Interviewer: The target is a reverse transcriptase from Ditrysia, possibly a single domain of it, and the site is a mostly helical surface. Our binder is a nanobody, numbered sequentially rather than by an antibody scheme.

Target sequence: MYLAEQNCLVLNPTKSKFIVLGSKKQVSSILSATPEIKIMGENIQRVETARNLGLTMDPELRFEMHIGNVIRNCFYRLKILYRFRQYLSEPLRRRLVDSLVLSRLNYCDVVYGPCLLSRTDRLIQRVQNACARFCFNIPRRSHVTSFLNDANILKMAARRDLHMATLLFGIFKKQSPKYLYDKIIWKQDNARYSLHPTTNPLSMPSYRTSAFRGSFKFRATRCWNCIPPPCRSKNSKHGFKHVYIQYLLLHQKQR

Starting nanobody: QVQLQESGGGLVQAGGSLRLSCAASGYQFSDSLNAWYRQAPGKEREFVAAIASLGYTKYADSVKGRFTISRDNAKNTVYLQMNSLKPEDTAVYYCAANDPRSSYWAGYWGQGTQVTVSS

Predicted complex (target, then binder):
């Protein structure tokens, strides 16, 4: 309300919606006790999914519908690109796939990635595999994952690990934004560690729910602590990415 | 332009040893991932060994304990020391590099060197 008015925006309550976040049991409990939510005297519709900053959010923040939509869009774009394949050089095919297809999966992957189910992770990998067949002359019956490893190409899970690790390195290097730095990284109880922000391991939070184990905070902490200390001690983000890509290429899974 | 040139292949008796070399130019060798692959007749190319710029190594299970990958940054050369050779090791061996300044899709390959292990 206030921010919209200061920026000369007018809210439309009939288009405004809200979503309740939590497990199915928590959502049911909240809905049975929740008063009506109003903007400008109008009741606001509850929805099961909501779009925010290009993400389709669900109550458990698993992003299954979002990723399903992105995957369908990726295959649609790839189908369009196949109409021109014979006129495109291999370097141009790689650039087009990166910019028009895989970029859709890169967007906010540090947000949706920690929560991915194994099945959804496999579907994302199938998009990259289809892109590889478009870029290279790989027979339909050949194992694409072996080709990706042989060509020193990061698979999608490793790309998400790289993106998360690089984000965390930047946060720790700059110690900003403070609300993230304070919540997931810094605790006074770790004072015996070096004050150099990128060398210290993180404190693993202890929680009892599977939803928290899929959360950004839990997954980011685990991600950082699994990075080899020589990679974490680099002086710049570029230097960090450089060596961590090589580590990921050596250790990414063959599936 | 990136160039990789393998050498050191040849014919050897089973149980023998060979050392392959790969001379590299046209990229920042000291910062790259370097690897060896091999391809036997009628088979797909397979991974043998890799070494990262920080010294991390990986070996295929079939060669672990028998083969050693190493690098010499002063000579821009990667080596594969192959001991206890078996007839199953007969293949064309390829040197490969990943230049981090290139795209995620880019790797570079040498022309290959033949290794033949007689029984």
């Amino acid at each position: 309300m206030y921010l919209a008015e200061q920026n000369c925006l007018v809210l439309n309550p009939t288009k405004s919606k809200f979503i309740v976040l939590g497990s199915k049991k928590q959502v049911s409990s909240i809905l049975s006790a929740t008063p009506e939510i109003k903007i400008m005297g109008e009741n606001i519709q509850r929805v099961e999914t909501a779009r925010n900053l290009g993400l389709t959010m669900d109550p458990e923040l698993r992003f299954e519908m979002h990723i399903g939509n992105v995957i369908r869009n990726c295959f649609y774009r790839l189908k369009i690109l196949y109409r021109f394949r014979q006129y495109l050089s291999e370097p141009l095919r790689r650039r087009l796939v990166d910019s028009l297809v895989l970029s859709r999966l890169n967007y906010c992957d540090v947000v949706y990635g920690p929560c991915l189910l194994s099945r959804t992770d496999r579907l994302i990998q199938r998009v990259q595999n289809a892109c590889a067949r478009f870029c290279f002359n790989i027979p339909r019956r050949s194992h694409v994952t072996s080709f990706l490893n042989d060509a020193n190409i990061l698979k999608m899970a490793a790309r998400r690990d790289l993106h998360m690790a690089t984000l965390l390195f930047g946060i720790f290097k700059k110690q900003s934004p403070k609300y993230l730095y304070d919540k997931i990284i810094w605790k006074q109880d770790n004072a015996r560690y070096s004050l150099h922000p990128t060398t210290n391991p993180l404190s693993m939070p202890s929680y009892r729910t599977s939803a928290f184990r899929g959360s950004f905070k839990f997954r980011a902490t685990r991600c950082w602590n699994c990075i080899p200390p020589p990679c974490r001690s680099k002086n710049s983000k570029h230097g960090f990415k450089h060596v961590y890509i090589q580590y990921l290429l050596l250790h990414q899974k063959q599936r | 332009q990136v160039q990789l040139q393998e050498s050191g292949g040849g014919l050897v008796q089973a149980g023998g040893s060979l050392r392959l070399s790969c001379a590299a130019s046209g990229y920042q060798f000291s910062d790259s991932l370097n690897a060896w692959y091999r391809q036997a007749p009628g088979k797909e190319r397979e991974f043998v060994a890799a070494i990262a710029s920080l010294g991390y190594t990986k070996y295929a299970d079939s060669v672990k304990g028998r083969f050693t990958i190493s690098r010499d940054n002063a000579k821009n050369t990667v080596y594969l020391q192959m001991n206890s050779l078996k007839p199953e090791d007969t293949a064309v061996y390829y040197c490969a590099a990943n230049d981090p300044r290139s795209s995620y899709w880019a790797g570079y390959w040498g022309q290959g060197t033949q290794v033949t292990v007689s029984s």

How does the nanobody sit?

Designer: Its CDR1 and CDR2 loops meet the target helix carrying H242, Q246 and L250, while CDR3 reaches toward target N152 and I153. All structures and binding effects here are a model's predictions, plausible perhaps, but unmeasured. Each design is compared with the parent sequence, the best so far.

Interviewer: Rate N98I: does it help, hurt, or make no difference?

Designer: It is predicted to help, and joins the parent sequence. This CDR3 residue still rests against target N152 but gives up a hydrogen bond to its backbone. Binder K58 also loses its bond to the backbone of target L250. A nonpolar side chain may suit this spot, though the contacts alone don't explain the gain.

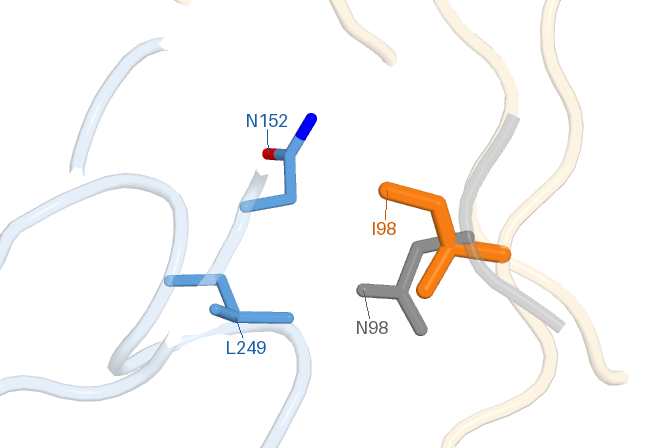
N98I is shown with the old side chain in gray, the new one in orange, and target N152 and L249 in blue. Dashes in these pictures mark polar contacts in a single prediction; a bond that most other predictions lack is treated as absent in the text.

Interviewer: Does S53V enhance affinity over the parent sequence?

Designer: No, predicted affinity falls sharply. This CDR2 serine hydrogen-bonds to target Q246 through both backbone and side chain. Valine lacks the hydroxyl, which may be why the design has no reliable placement.

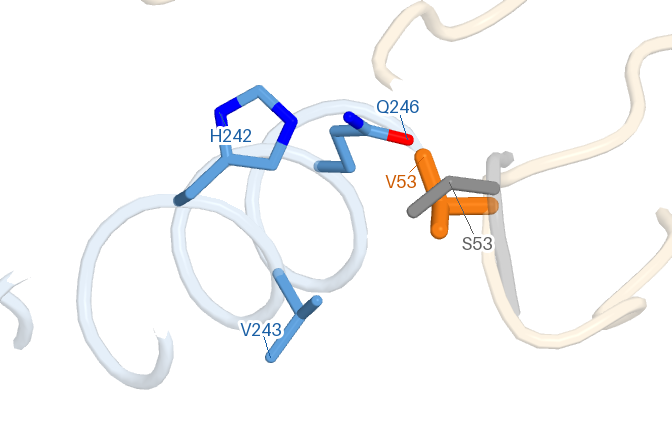
S53V is shown with target H242, V243 and Q246.

Interviewer: Does A52L cost us any binding?

Designer: Yes, a great deal in the model. The CDR2 alanine only grazes target Q246 and L250, and with leucine no convincing complex forms. There is probably too little room for it.

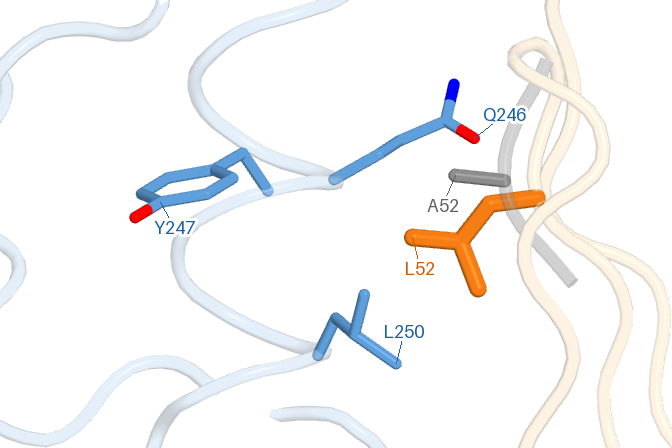
A52L appears beside target Q246, Y247 and L250.

Interviewer: Is S32A helpful, harmful or neutral?

Designer: Neutral, by prediction, so serine stays. Either residue at this CDR1 position just brushes target Q246, suggesting the hydroxyl contributes little.

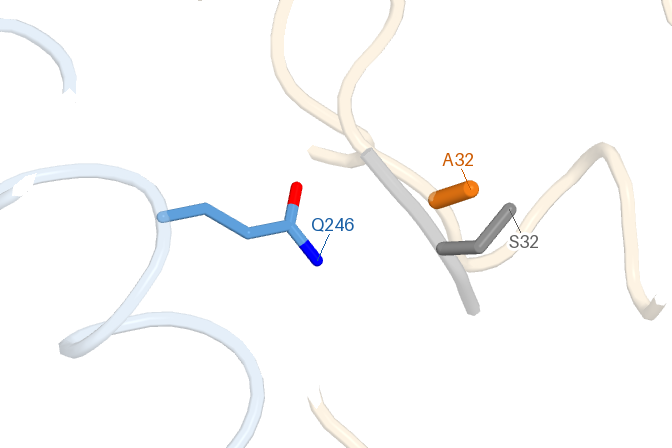
S32A is drawn with target Q246.

Interviewer: Does L54V bind more tightly?

Designer: No, computed binding is far weaker. The CDR2 leucine nestles against target P230, C231 and V243, while the valine design finds no dependable pose. A shorter side chain may fail to reach this hydrophobic patch.

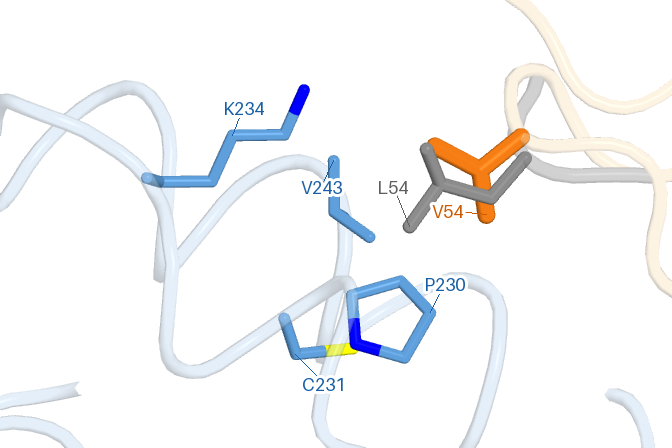
L54V is shown near target P230, C231 and V243.

Interviewer: Do we lose anything with P100N?

Designer: No, predicted binding holds, though without a gain proline stays. In CDR3, proline leans on target H242, whereas asparagine hydrogen-bonds to it and touches target I245. That looks like an even trade.

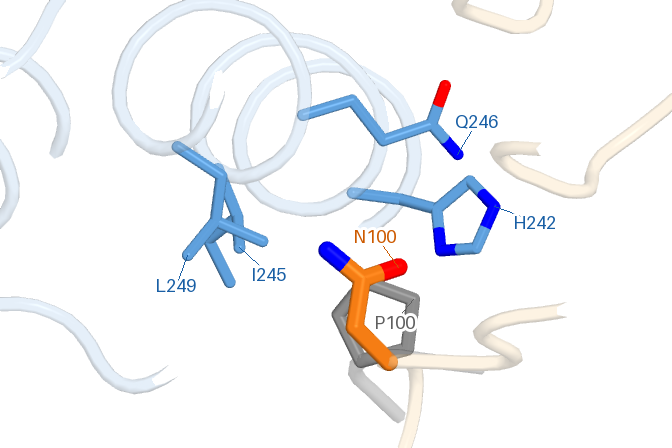
P100N appears with target H242, I245, Q246 and L249.

Interviewer: How would you rate P100R?

Designer: It hurts predicted binding badly. Proline's contact with target H242 gives way to an uncertain pose. Arginine may be too long, or its charge unwelcome, where a compact residue fits.

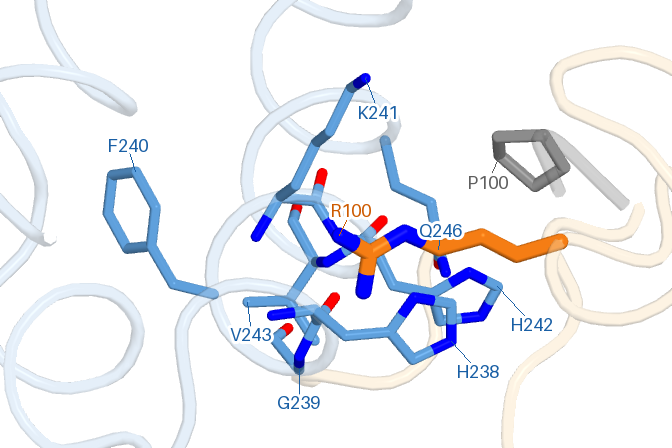
P100R is laid onto the parent's pose near target H238, K241 and H242.

Interviewer: Is affinity enhanced with L33I?

Designer: No, it is expected to drop steeply. This CDR1 leucine lies against target Q246 and L250, and the isoleucine design cannot be placed with confidence. The two are similar in size and greasiness, so branching next to the backbone may spoil the fit.

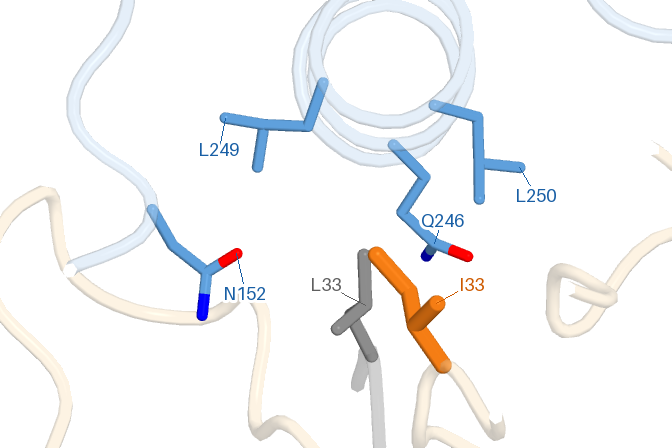
L33I is drawn with target Q246, L249 and L250.

Interviewer: Does D31S/R101H/Y104R carry a cost?

Designer: Yes, a heavy predicted one, with no trustworthy pose. In the parent sequence, the backbone of CDR1's D31 bonds to target H242 and Q246. In CDR3, R101 touches target H242, and Y104 covers target L154, L162 and I245. Putting a charge on that nonpolar patch is a plausible culprit, but the changes can't be separated.

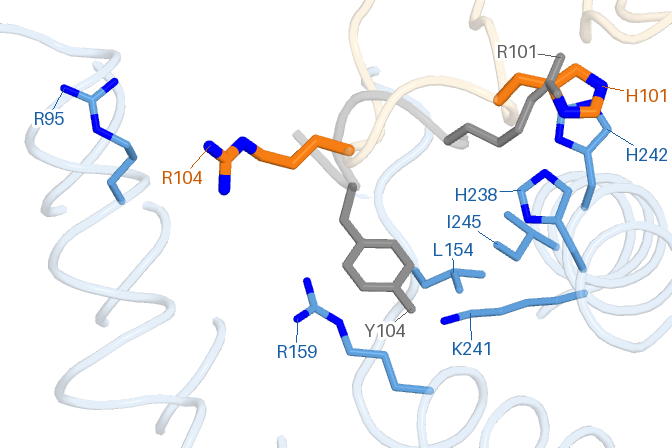
Y104R and R101H are laid onto the parent's pose near target L154, H242 and I245.

Interviewer: Does K58N help, hurt, or neither?

Designer: It hurts greatly in the prediction. This CDR2 lysine lies along target L250, and with asparagine the placement becomes unreliable. That contact alone doesn't explain so large a loss.

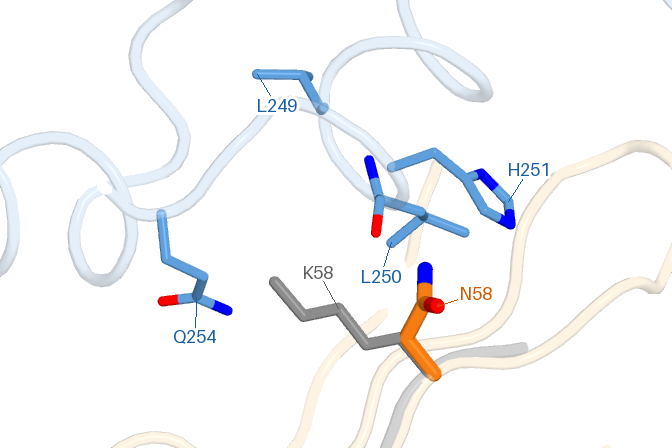
K58N is overlaid on the parent's pose beside target L250, H251 and Q254.

Interviewer: Does S32T/A50I/L54Y improve affinity?

Designer: No, modelled affinity is much diminished, and no clear pose emerges. Beforehand, binder S32 skims target Q246, CDR2's A50 skims target L250, and binder L54 meets the patch around target P230. Every change adds bulk, so crowding is possible, but none can be singled out.

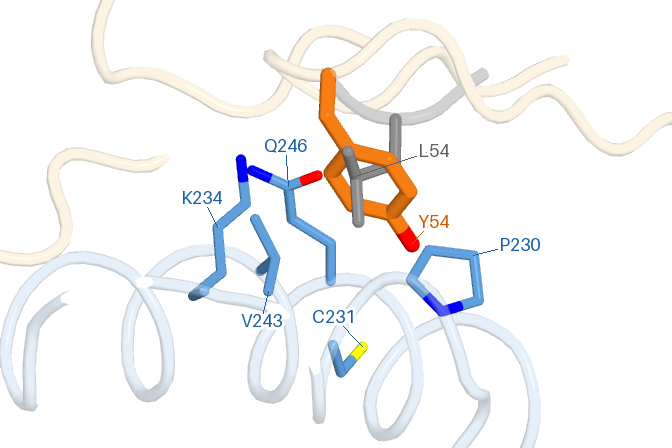
L54Y is shown with target P230, C231 and V243.

Interviewer: Do we give up binding with A52Y/Y56M/P100L?

Designer: Yes, the predicted loss is large and the pose uncertain. In the parent sequence, CDR2's Y56 rests on target P228, Y247 and H251, while binder A52 grazes the helix and P100 touches target H242. Crowding at 52 would echo A52L, though either other change could contribute.

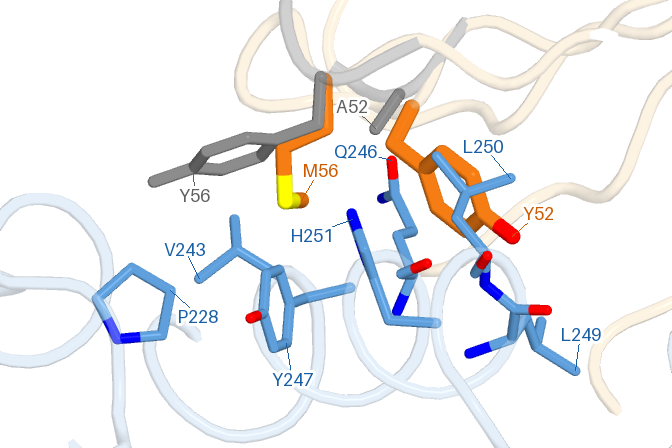
Y56M and A52Y are laid onto the parent's pose near target P228, Q246, Y247 and L250.

Interviewer: What is your rating for W105Y?

Designer: It helps computed binding and enters the parent sequence. Tyrosine at this CDR3 position meets target R94, F136 and I153, just as tryptophan does. The smaller ring may sit more comfortably, but the unchanged partners leave the reason open.

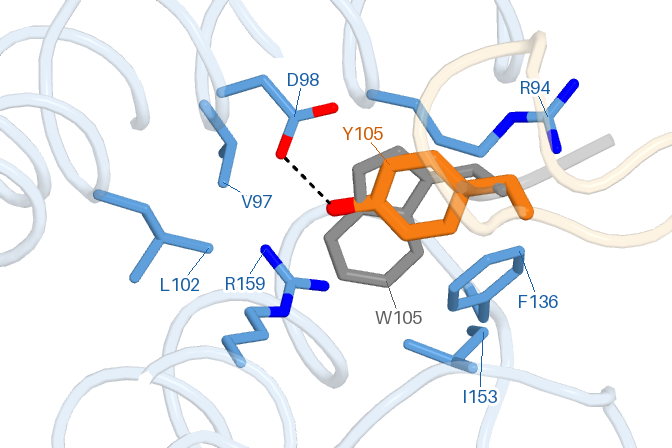
W105Y appears among target R94, F136 and I153.

Interviewer: Does L54A strengthen binding over that parent sequence?

Designer: No, it is predicted to weaken it severely. Leucine's packing against target P230, C231 and V243 gives way to a doubtful placement. As with valine, insufficient reach is the likely problem.

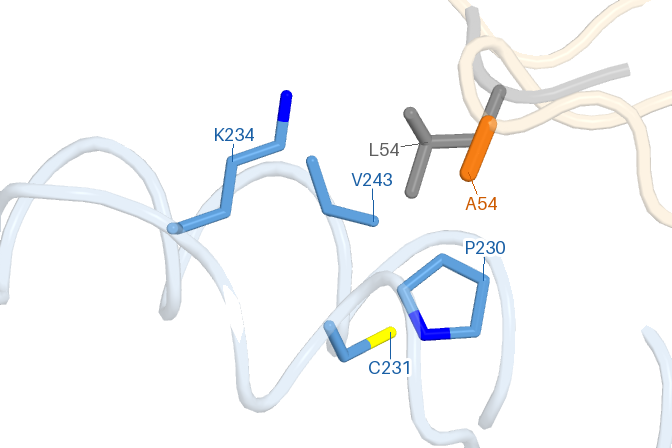
L54A is drawn with target P230, C231 and V243.

Interviewer: With Y105 in the binder, does S53V cost anything?

Designer: Yes, predicted binding again falls a long way. This time there is a pose to read: valine keeps the backbone bond to target Q246, but mere packing replaces the hydroxyl's bond. Binder D31 also loses its backbone bond to Q246, suggesting that serine supports a small polar network.

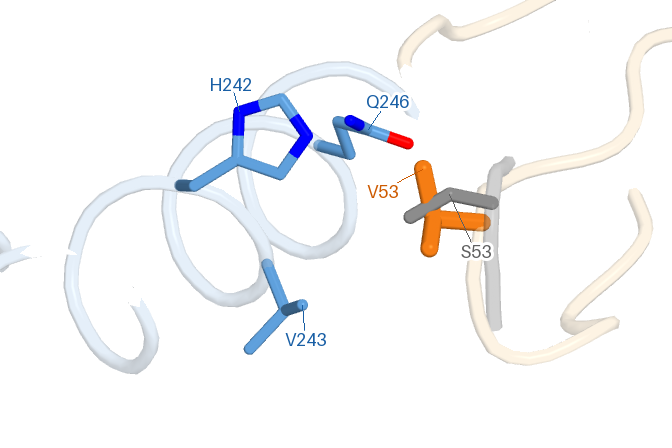
S53V appears beside target H242, V243 and Q246.

Interviewer: Rate L54F/K58G/R101S: helpful, harmful or neutral?

Designer: Helpful in the model, and all three changes are kept. Phenylalanine retains leucine's partners and adds target P228. Glycine only skims target L250 and Q254, where lysine lay against L250. Serine just grazes target H242, where arginine pressed on H238 and H242.

The pose also shifts. Binder L33 gains target L249, and framework F47 meets target K253. Framework Y37 moves its hydrogen bond from the backbone of target D150 to K253, and binder Y105 leaves target R94. Fuller hydrophobic coverage may contribute, but no single change can take the credit.

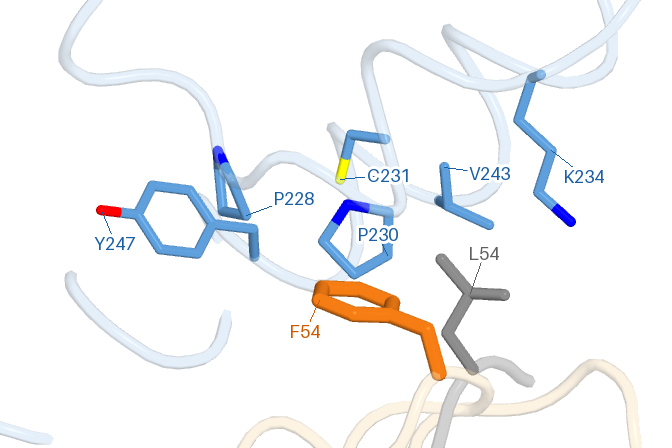
L54F is shown with target P228, P230, C231 and V243.

Interviewer: Which design is best overall?

Designer: The one carrying L54F/K58G/N98I/R101S/W105Y. It is predicted to bind far better than the starting nanobody, with a confidently modelled interface.

Its sequence: QVQLQESGGGLVQAGGSLRLSCAASGYQFSDSLNAWYRQAPGKEREFVAAIASFGYTGYADSVKGRFTISRDNAKNTVYLQMNSLKPEDTAVYYCAAIDPSSSYYAGYWGQGTQVTVSS

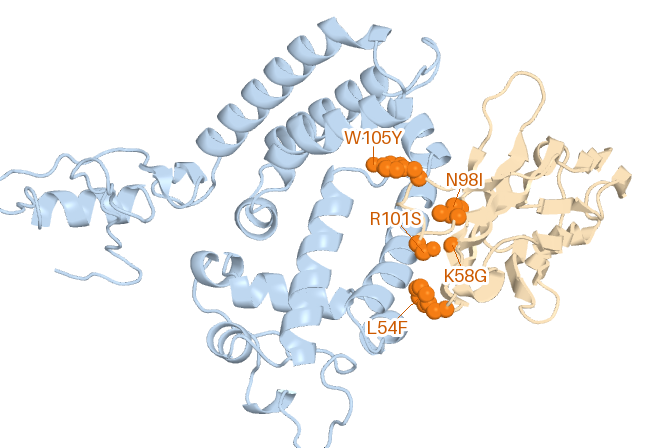
The final complex shows the target in pale blue, the binder in pale orange, and side chains that differ from the start as orange spheres.

Interviewer: What does this target want from a binder?

Designer: The predictions favor a polar anchor surrounded by close-fitting nonpolar contacts. The anchor is target Q246, held by the binder's S53 and D31 backbone. Around it, they favor leucine at binder position 33, a large hydrophobic residue at 54, isoleucine at 98 and tyrosine at 105. Binder Y56 is worth keeping for its contacts with target Y247, L250 and H251, though it is never changed alone.

Elsewhere in the binder, 32 accepts serine or alanine, and 100 accepts proline or asparagine. Glycine at 58 and serine at 101 are supported only together with F54. The predictions argue against bulk at 52, valine at 53, short side chains at 54, isoleucine at 33, asparagine at 58 and arginine at 100.